# Minibinder variants against Streptomyces acetyl-CoA synthetase

A lone tyrosine sits in the C-terminal loop of the target, a sequence from Streptomyces acetyl-CoA synthetase that may represent a single domain. It shares the binding site with several valines, prolines and arginines, spread over strands and loops.

Target sequence: MTRVTVEPGDPVQRRLCVRPGTVISLVLRPRVDDKRWTDVRSSAPVFVVVTGWRVDADGTGHATLRCAGTRGGSARVTAPAKAPDVAGAARVAFTLDVTVTPYPREG

Starting minibinder, 65 residues: HISDEEFLLMLRFFMEHMAAAMEQFLKAMNEDEEQARQYFEAMQEFARQFEEVLEEVMRQRSLIQ

Here is the predicted structure of the unmutated complex.
């Protein structure tokens, strides 16, 4: 399992290369502004699927991502945040660009 | 060289992963047509890659025989 922890003040976009079969634990620490993490989505679940999402009472978001591919692929994983009681859609506040490398073969 | 057992385990992993991705695709079809199209295109690419791996394995076995 590979852990990615996002702290307040960290870059809002990160890149990661993983092998197929990698499980990523994405930990989104509570924001210091009035916004709350709302969900996590993948642009291409066939390469990176979000299999779990929860938000703790302290505001920490936890997402579980499962990665697959045979000759490689990529997905953009986005995490929006939104202030409570404000109308409108949540806006993306963190992006993880995941590249899944080719499946290893012996030979 | 990958063993038959290793190949079958790899195949099972990919089938299970594809099933999870299909569930997300079906959800998108009901909620956001453009997102569903994007998911479908990525699934086609994944399928093409997997077909190439299967063809390579079959060719290797033919060359040995």
């Amino acid at each position: 399992m590979t852990r990615v922890t996002v702290e307040p003040g960290d870059p809002v976009q990160r890149r990661l290369c993983v092998r197929p079969g990698t499980v990523i634990s994405l930990v989104l620490r509570p924001r210091v502004d009035d916004k709350r993490w709302t969900d996590v989505r993948s642009s291409a679940p066939v390469f990176v699927v979000v299999t779990g999402w929860r938000v703790d009472a302290d505001g920490t978001g936890h997402a579980t991502l499962r990665c697959a591919g045979t000759r490689g692929g990529s997905a953009r994983v986005t995490a929006p945040a939104k202030a409570p009681d404000v109308a409108g859609a949540a806006r993306v506040a963190f992006t993880l660009d995941v590249t899944v490398t080719p499946y290893p073969r012996e030979g | 060289h990958i063993s038959d057992e290793e190949f079958l385990l790899m195949l099972r992993f990919f089938m299970e992963h594809m099933a999870a991705a299909m569930e997300q695709f079906l959800k998108a079809m009901n909620e956001d047509e453009e997102q569903a199209r994007q998911y479908f295109e990525a699934m086609q690419e994944f399928a093409r890659q997997f077909e190439e791996v299967l063809e390579e394995v079959m060719r290797q076995r033919s060359l040995i025989q």

All structures and binding outcomes here are computed predictions, and none has been tested by experiment. Each mutant is compared with its parent, the best design up to that point.

1. The predicted affinity of the F46K mutant, set against the starting design, comes out behind. The substitution replaces an aromatic side chain in the binder's helix 2 with a charged one. Neither design can be placed reliably on the target, so there are no contacts to explain the difference. The binder keeps F46.

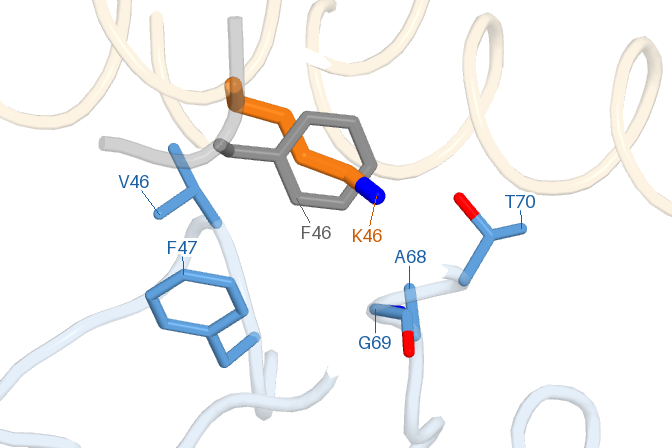
F46K is shown with the old side chain in gray, the new one in orange, and target V46, F47, A68, G69 and T70 in blue. The close-ups each come from a single predicted structure, whose polar contacts are dashed; only those that persist from model to model count as bonds in the text.

2. Computationally, the binder carrying E6L binds far more favorably than the parent. Where the parent has no dependable placement, the mutant settles onto the target with L6, in helix 1, against target Y103. A leucine can cover an aromatic ring without the cost of burying a charge, which probably helps anchor this end of the helix. The mutant becomes the parent.

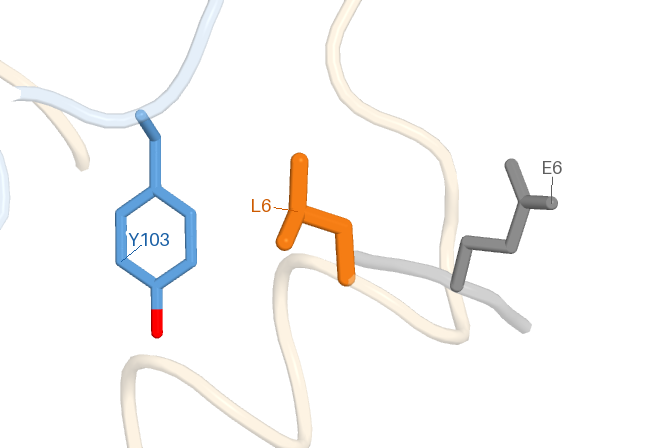
E6L is shown beside target Y103.

3. H17Y, applied to this parent, yields a far looser binder in the model. Binder H17, in helix 1, hydrogen bonds to target R66 and the backbone of V46, while nestling among target V46, V49, R66, C67 and A68. With tyrosine there, the complex has no reliable arrangement. The longer ring probably cannot fit this space and reproduce histidine's hydrogen bonds, and H17 stays.

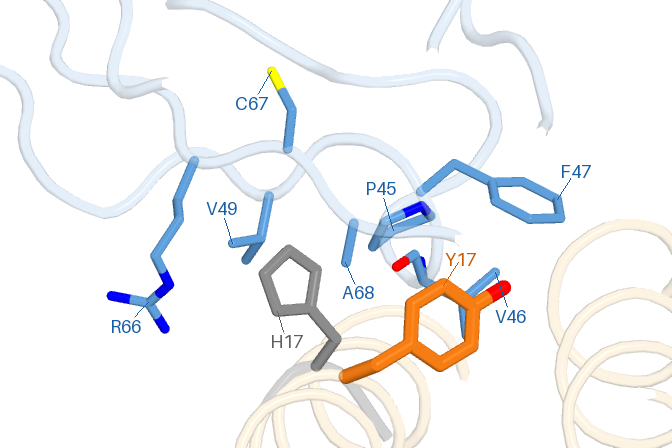
H17Y is laid onto the parent's pose, among target P45, V46, F47, V49, R66, C67 and A68.

4. The computed affinity of the Q35E mutant comes out even with the parent's. Binder Q35, in helix 2, only grazes target R41, and the glutamate makes no lasting contact despite its complementary charge. A hydrogen bond appears between binder Q49 and target T70 without evident benefit. The parent is unchanged.

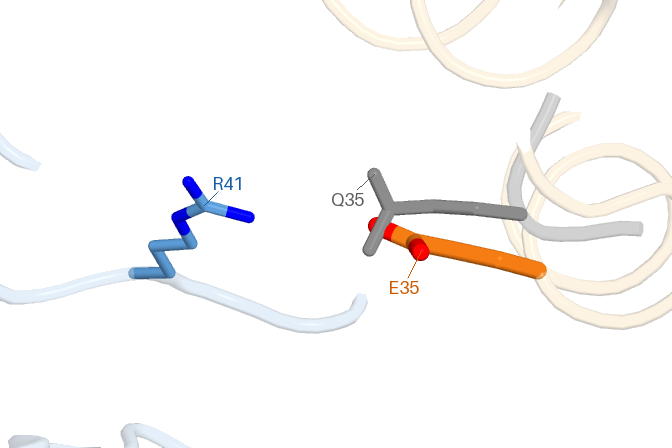
Q35E is shown with target R41.

5. In the calculation, the binder carrying F13H binds much more favorably than the parent. Binder F13, in helix 1, rests on target G21. Histidine keeps that contact and also packs against target Y103 and hydrogen bonds to it. The binder shifts, bringing its I2, L9 and H17 against target R105, Y103 and V48 respectively, while H17 lets go of target R66 and C67. A ring that can both pack and hydrogen bond seems to suit the tyrosine, though the new seating may share in the gain. E6L/F13H becomes the parent.

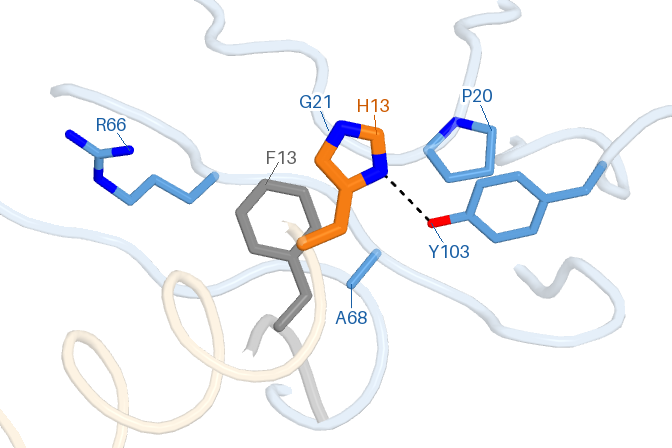
F13H is shown with target P20, G21, R66, A68 and Y103.

6. S62G yields a binder predicted to be equivalent to the parent. The position lies in a loop near the binder's C-terminus, where neither serine nor glycine holds a contact with the target. The substitution is not carried forward.

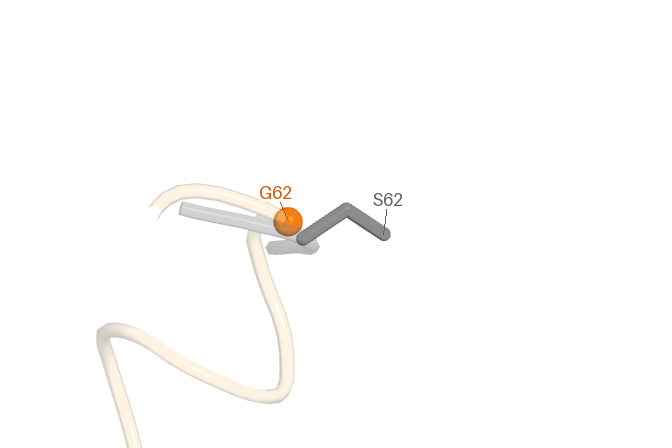
S62G is shown with no target residue near enough to draw.

7. The modelled affinity of the E45D mutant comes out level with the parent's. Both acids lie against target V46 from helix 2, so that contact survives a shorter side chain. Binder Q49 gains packing and hydrogen bonds with target T70, but these bring no clear advantage. The binder keeps E45.

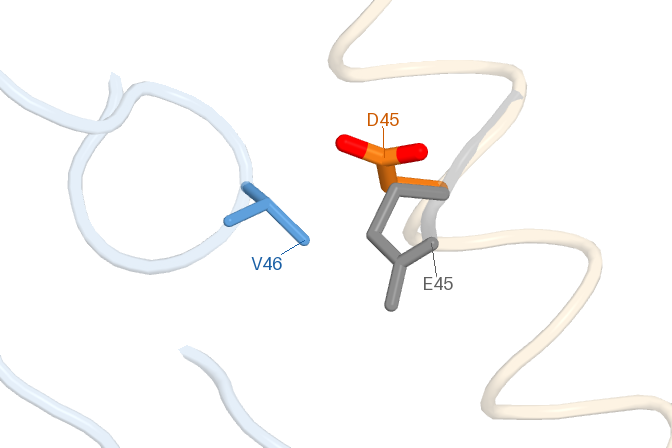
E45D is shown beside target V46.

8. Computationally, the binder carrying M10H binds far less favorably than the parent. Either side chain reaches target Y103 from helix 1, but the surrounding interface changes. Binder I2 leaves target R105, binder L6 leaves target Y103, and binder H17 loses its hydrogen bond to the target's P45 backbone. New hydrogen bonds from binder Q49 to target T70 do not compensate. Flexible, nonpolar methionine may fit here in a way that a rigid ring cannot, and M10 is retained.

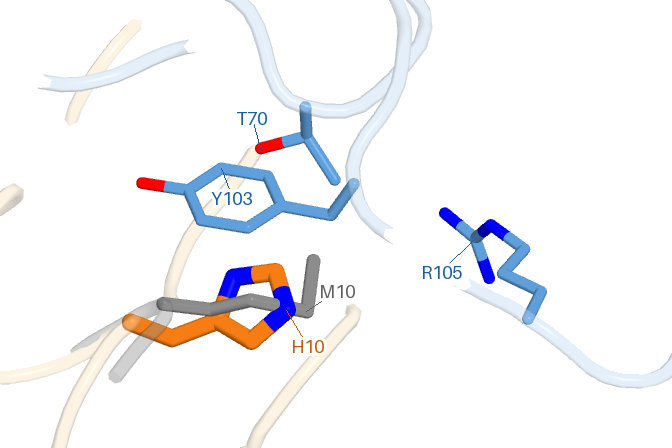
M10H is shown with target T70, Y103 and R105.

9. H1D, at the binder's N-terminus, yields predicted binding on a par with the parent. Aspartate gives up histidine's packing against target E106 but preserves the backbone-to-backbone hydrogen bond with it. That bond needs no particular side chain, which may explain the tolerance. The parent stands.

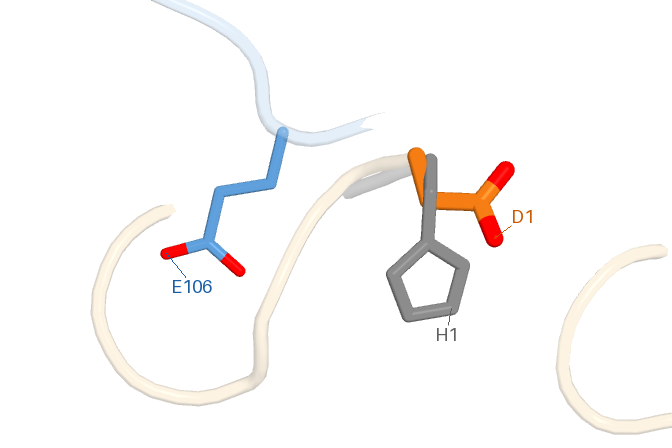
H1D is shown beside target E106.

10. The expected affinity of the Q38A mutant, set against the parent, comes out even. Binder Q38, in helix 2, hydrogen bonds to the target backbone at S42 and S43 and leans on target P45. Alanine does none of this, although binder Q35 picks up a hydrogen bond to target R41. The lost bonds may be worth little more than bonds to water, or the new one may offset them. Q38 stays.

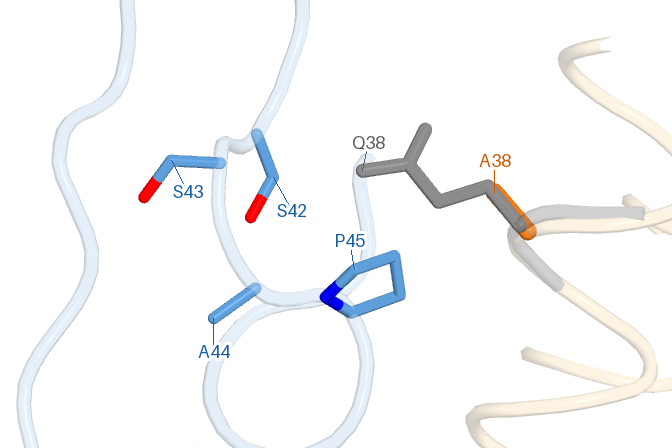
Q38A is shown with target S42, S43, A44 and P45.

11. The binder carrying Y39V is computed to bind much less favorably than the parent. Binder Y39, in helix 2, spans target P45 and V49, whereas valine reaches only P45. Binder H13 trades its packing against target G21 and Y103 for A68, and binder H17 trades target V48 for V46. A new salt bridge from binder E16 to target R66 does not rescue the mutant. The tyrosine's reach appears to help seat the whole binder, and it is kept.

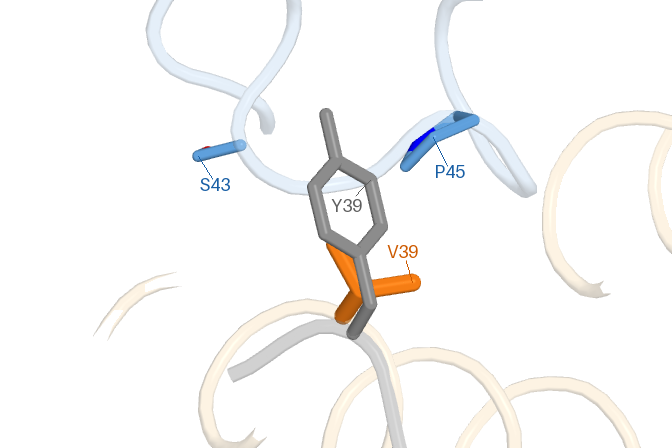
Y39V is shown with target S43 and P45, with the parent laid onto the mutant's pose.

12. I2H yields a binder predicted to be looser than the parent. In the binder's N-terminal loop, I2 lies against target R105, while histidine merely brushes target E106. The backbone hydrogen bond between binder H1 and target E106 disappears, as does the packing of binder L9 and H13 against target Y103. An aliphatic side chain along the arginine's hydrocarbon stem may steady the binder against this loop. I2 remains.

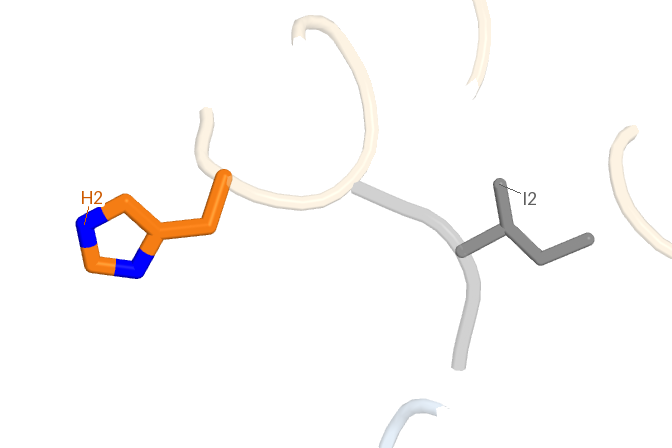
I2H is shown with the parent laid onto the mutant's pose and no target residue near enough to draw.

13. The predicted affinity of the Y39I mutant comes out far behind the parent's. Like valine, isoleucine touches target P45 but misses V49. Binder H17 moves from target V48 to V46, R66 and C67, while binder H13 and Q24 lose target G21 and T51 respectively. The two substitutions suggest that hydrophobicity alone is insufficient here, and that a short, β-branched side chain cannot stand in for the long aromatic one. The binder keeps Y39.

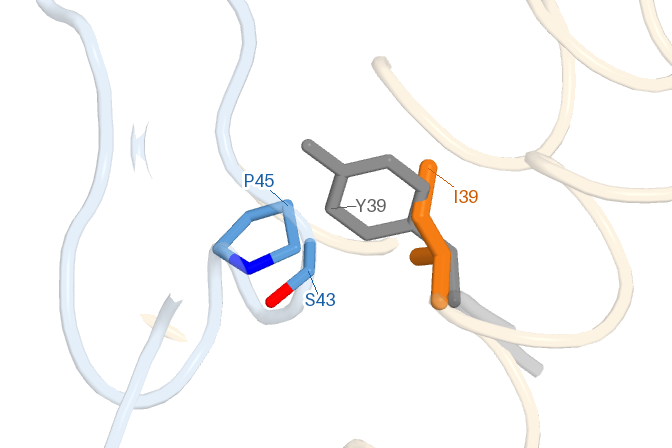
Y39I is shown with target S43 and P45, with the parent superimposed on the mutant's pose.

14. In the model, the binder carrying M10W binds far less favorably than the parent. Tryptophan keeps methionine's contact with target Y103 and adds packing and a hydrogen bond with target T70. However, binder I2 comes off target R105 and binder Q24 comes off target T51, while binder H17 gains target V46. As with histidine, a rigid ring here seems to disturb the fit elsewhere, even when its own contacts look attractive. M10 stays.

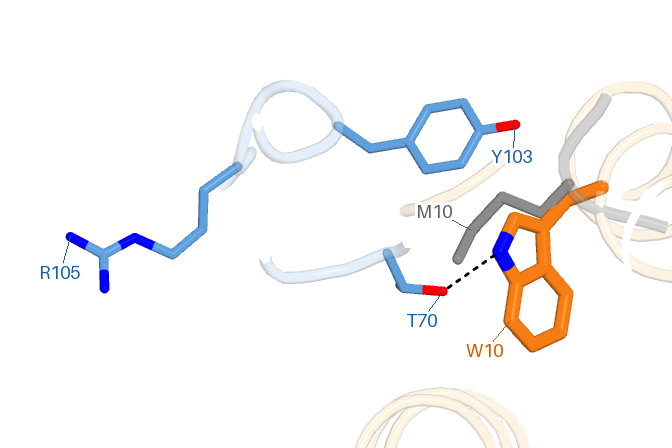
M10W is shown with target T70, Y103 and R105.

15. F46Y yields a binder computed to match the parent. Both rings lie against target V46 and A68, and the tyrosine also reaches target T70, as does binder Q49. Preserving the aromatic packing is probably what matters, which would also fit the poorer prediction for lysine in the starting design. The substitution is not adopted.

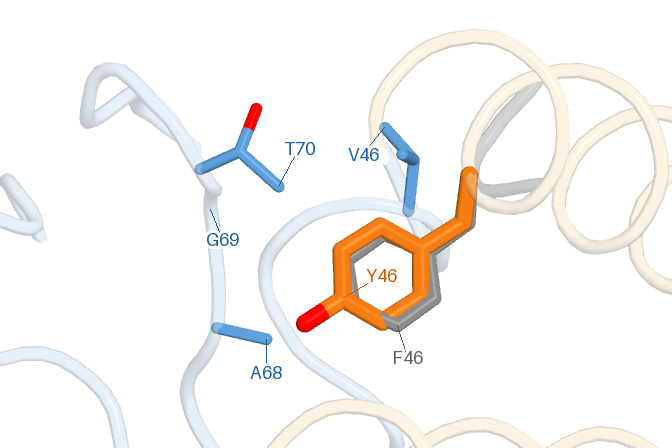
F46Y is shown with target V46, A68, G69 and T70.

16. The modelled affinity of the Q24W mutant falls behind the parent's. Binder Q24, in helix 1, rests against target T51, but tryptophan loses that contact and only skims target V50. A salt bridge forms between binder E16 and target R66 without making up the deficit. The indole may be too bulky to settle against this strand, and Q24 is retained.

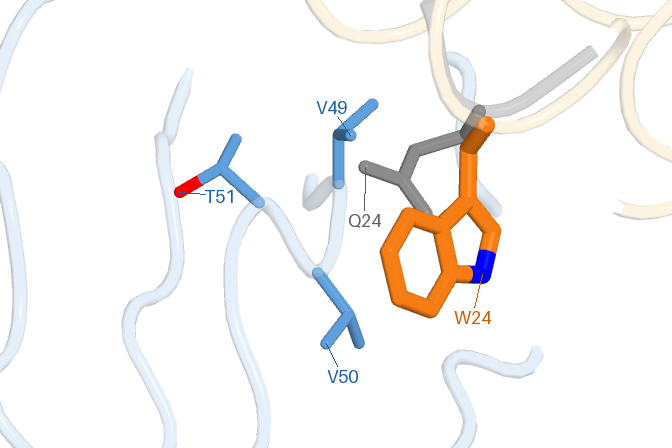
Q24W is shown with target V49, V50 and T51.

17. Computationally, the binder carrying L6N binds less favorably than the parent. Asparagine exchanges leucine's packing against target Y103 for a hydrogen bond to the target's P104 backbone, and binder L9 also loses touch with the tyrosine. Together with the original glutamate, this suggests that a polar side chain is a poor replacement for nonpolar cover on the ring. The binder keeps L6.

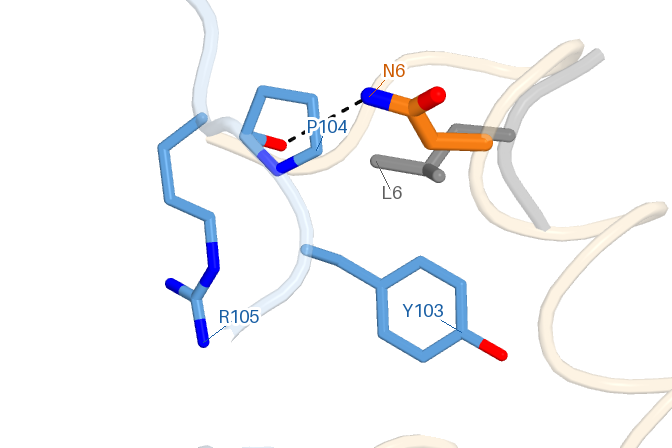
L6N is shown with target Y103, P104 and R105.

18. Q24I yields a binder expected to be equivalent to the parent. Isoleucine preserves the contact with target T51 that tryptophan loses, so fit seems to count for more than polarity here. Elsewhere, binder Y39 gains a hydrogen bond to the target's V50 backbone, and binder E45 leaves target V46. The parent is unchanged.

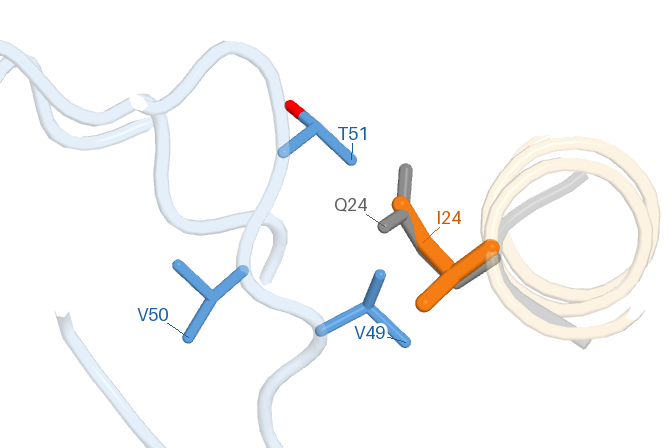
Q24I is shown with target V49, V50 and T51.

19. The predicted affinity of the A42I mutant, set against the parent, comes out behind. Both side chains meet target P45 and V46 from helix 2. With isoleucine, however, binder Q24 loses target T51, binder D32 loses its salt bridge to target R41, and binder Q38 loses its hydrogen bond to the target's S42 backbone. The extra bulk probably props the helix away from a loop that alanine lets it approach closely. A42 stays.

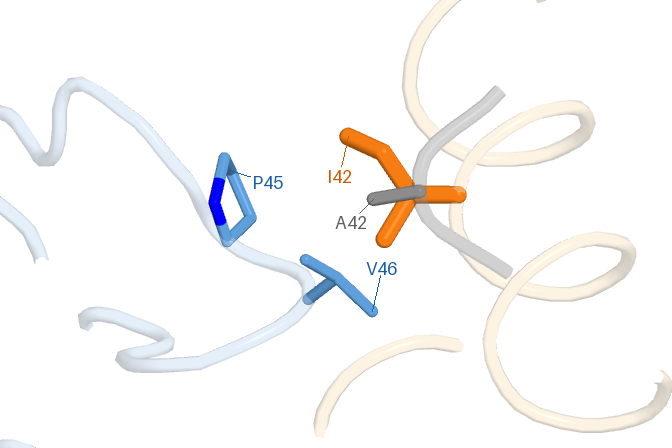
A42I is shown with target P45 and V46.

The best design overall is E6L/F13H, which has a confidently modelled interface and is predicted to bind far better than the starting design.

Final sequence: HISDELFLLMLRHFMEHMAAAMEQFLKAMNEDEEQARQYFEAMQEFARQFEEVLEEVMRQRSLIQ

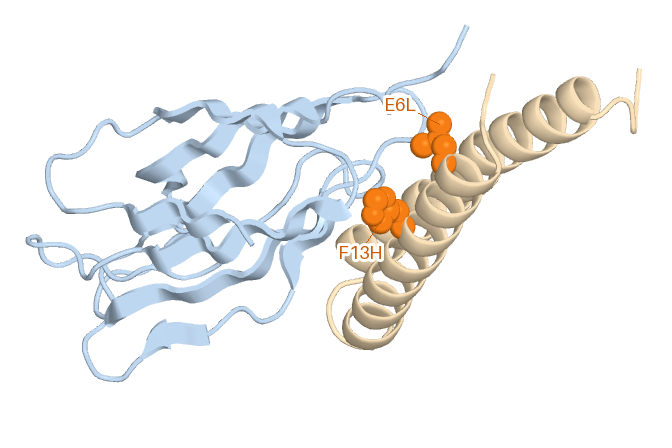
The whole final complex is shown with the target in pale blue, the binder in pale orange, and the E6L and F13H side chains as orange spheres.

The predictions favor a binder that surrounds target Y103 from helix 1, with leucine at position 6, flexible methionine at 10, and a histidine at 13 that both packs and hydrogen bonds. Binder L9 joins this cluster, and aliphatic I2 extends it to target R105. Around the target stretch from P45 to V49, the favored binder residues are histidine at 17 for backbone hydrogen bonds, a long aromatic tyrosine at 39, a small alanine at 42, and phenylalanine or tyrosine at 46. At binder position 24, either glutamine or isoleucine suits target T51.

Binder positions 1, 35, 38, 45 and 62 each tolerate the one substitution tried. Binder D32, E52 and E56 form modelled salt bridges with target R41, R71 and R105 respectively, but no mutant isolates their value. The predictions disfavor polar side chains at binder position 6, histidine at 2, rings at 10, tyrosine at 17, tryptophan at 24, short branched residues at 39, added bulk at 42 and lysine at 46. Several mutants gain a hydrogen bond or salt bridge with no predicted benefit, so a new contact is best judged alongside what happens to the rest of the interface.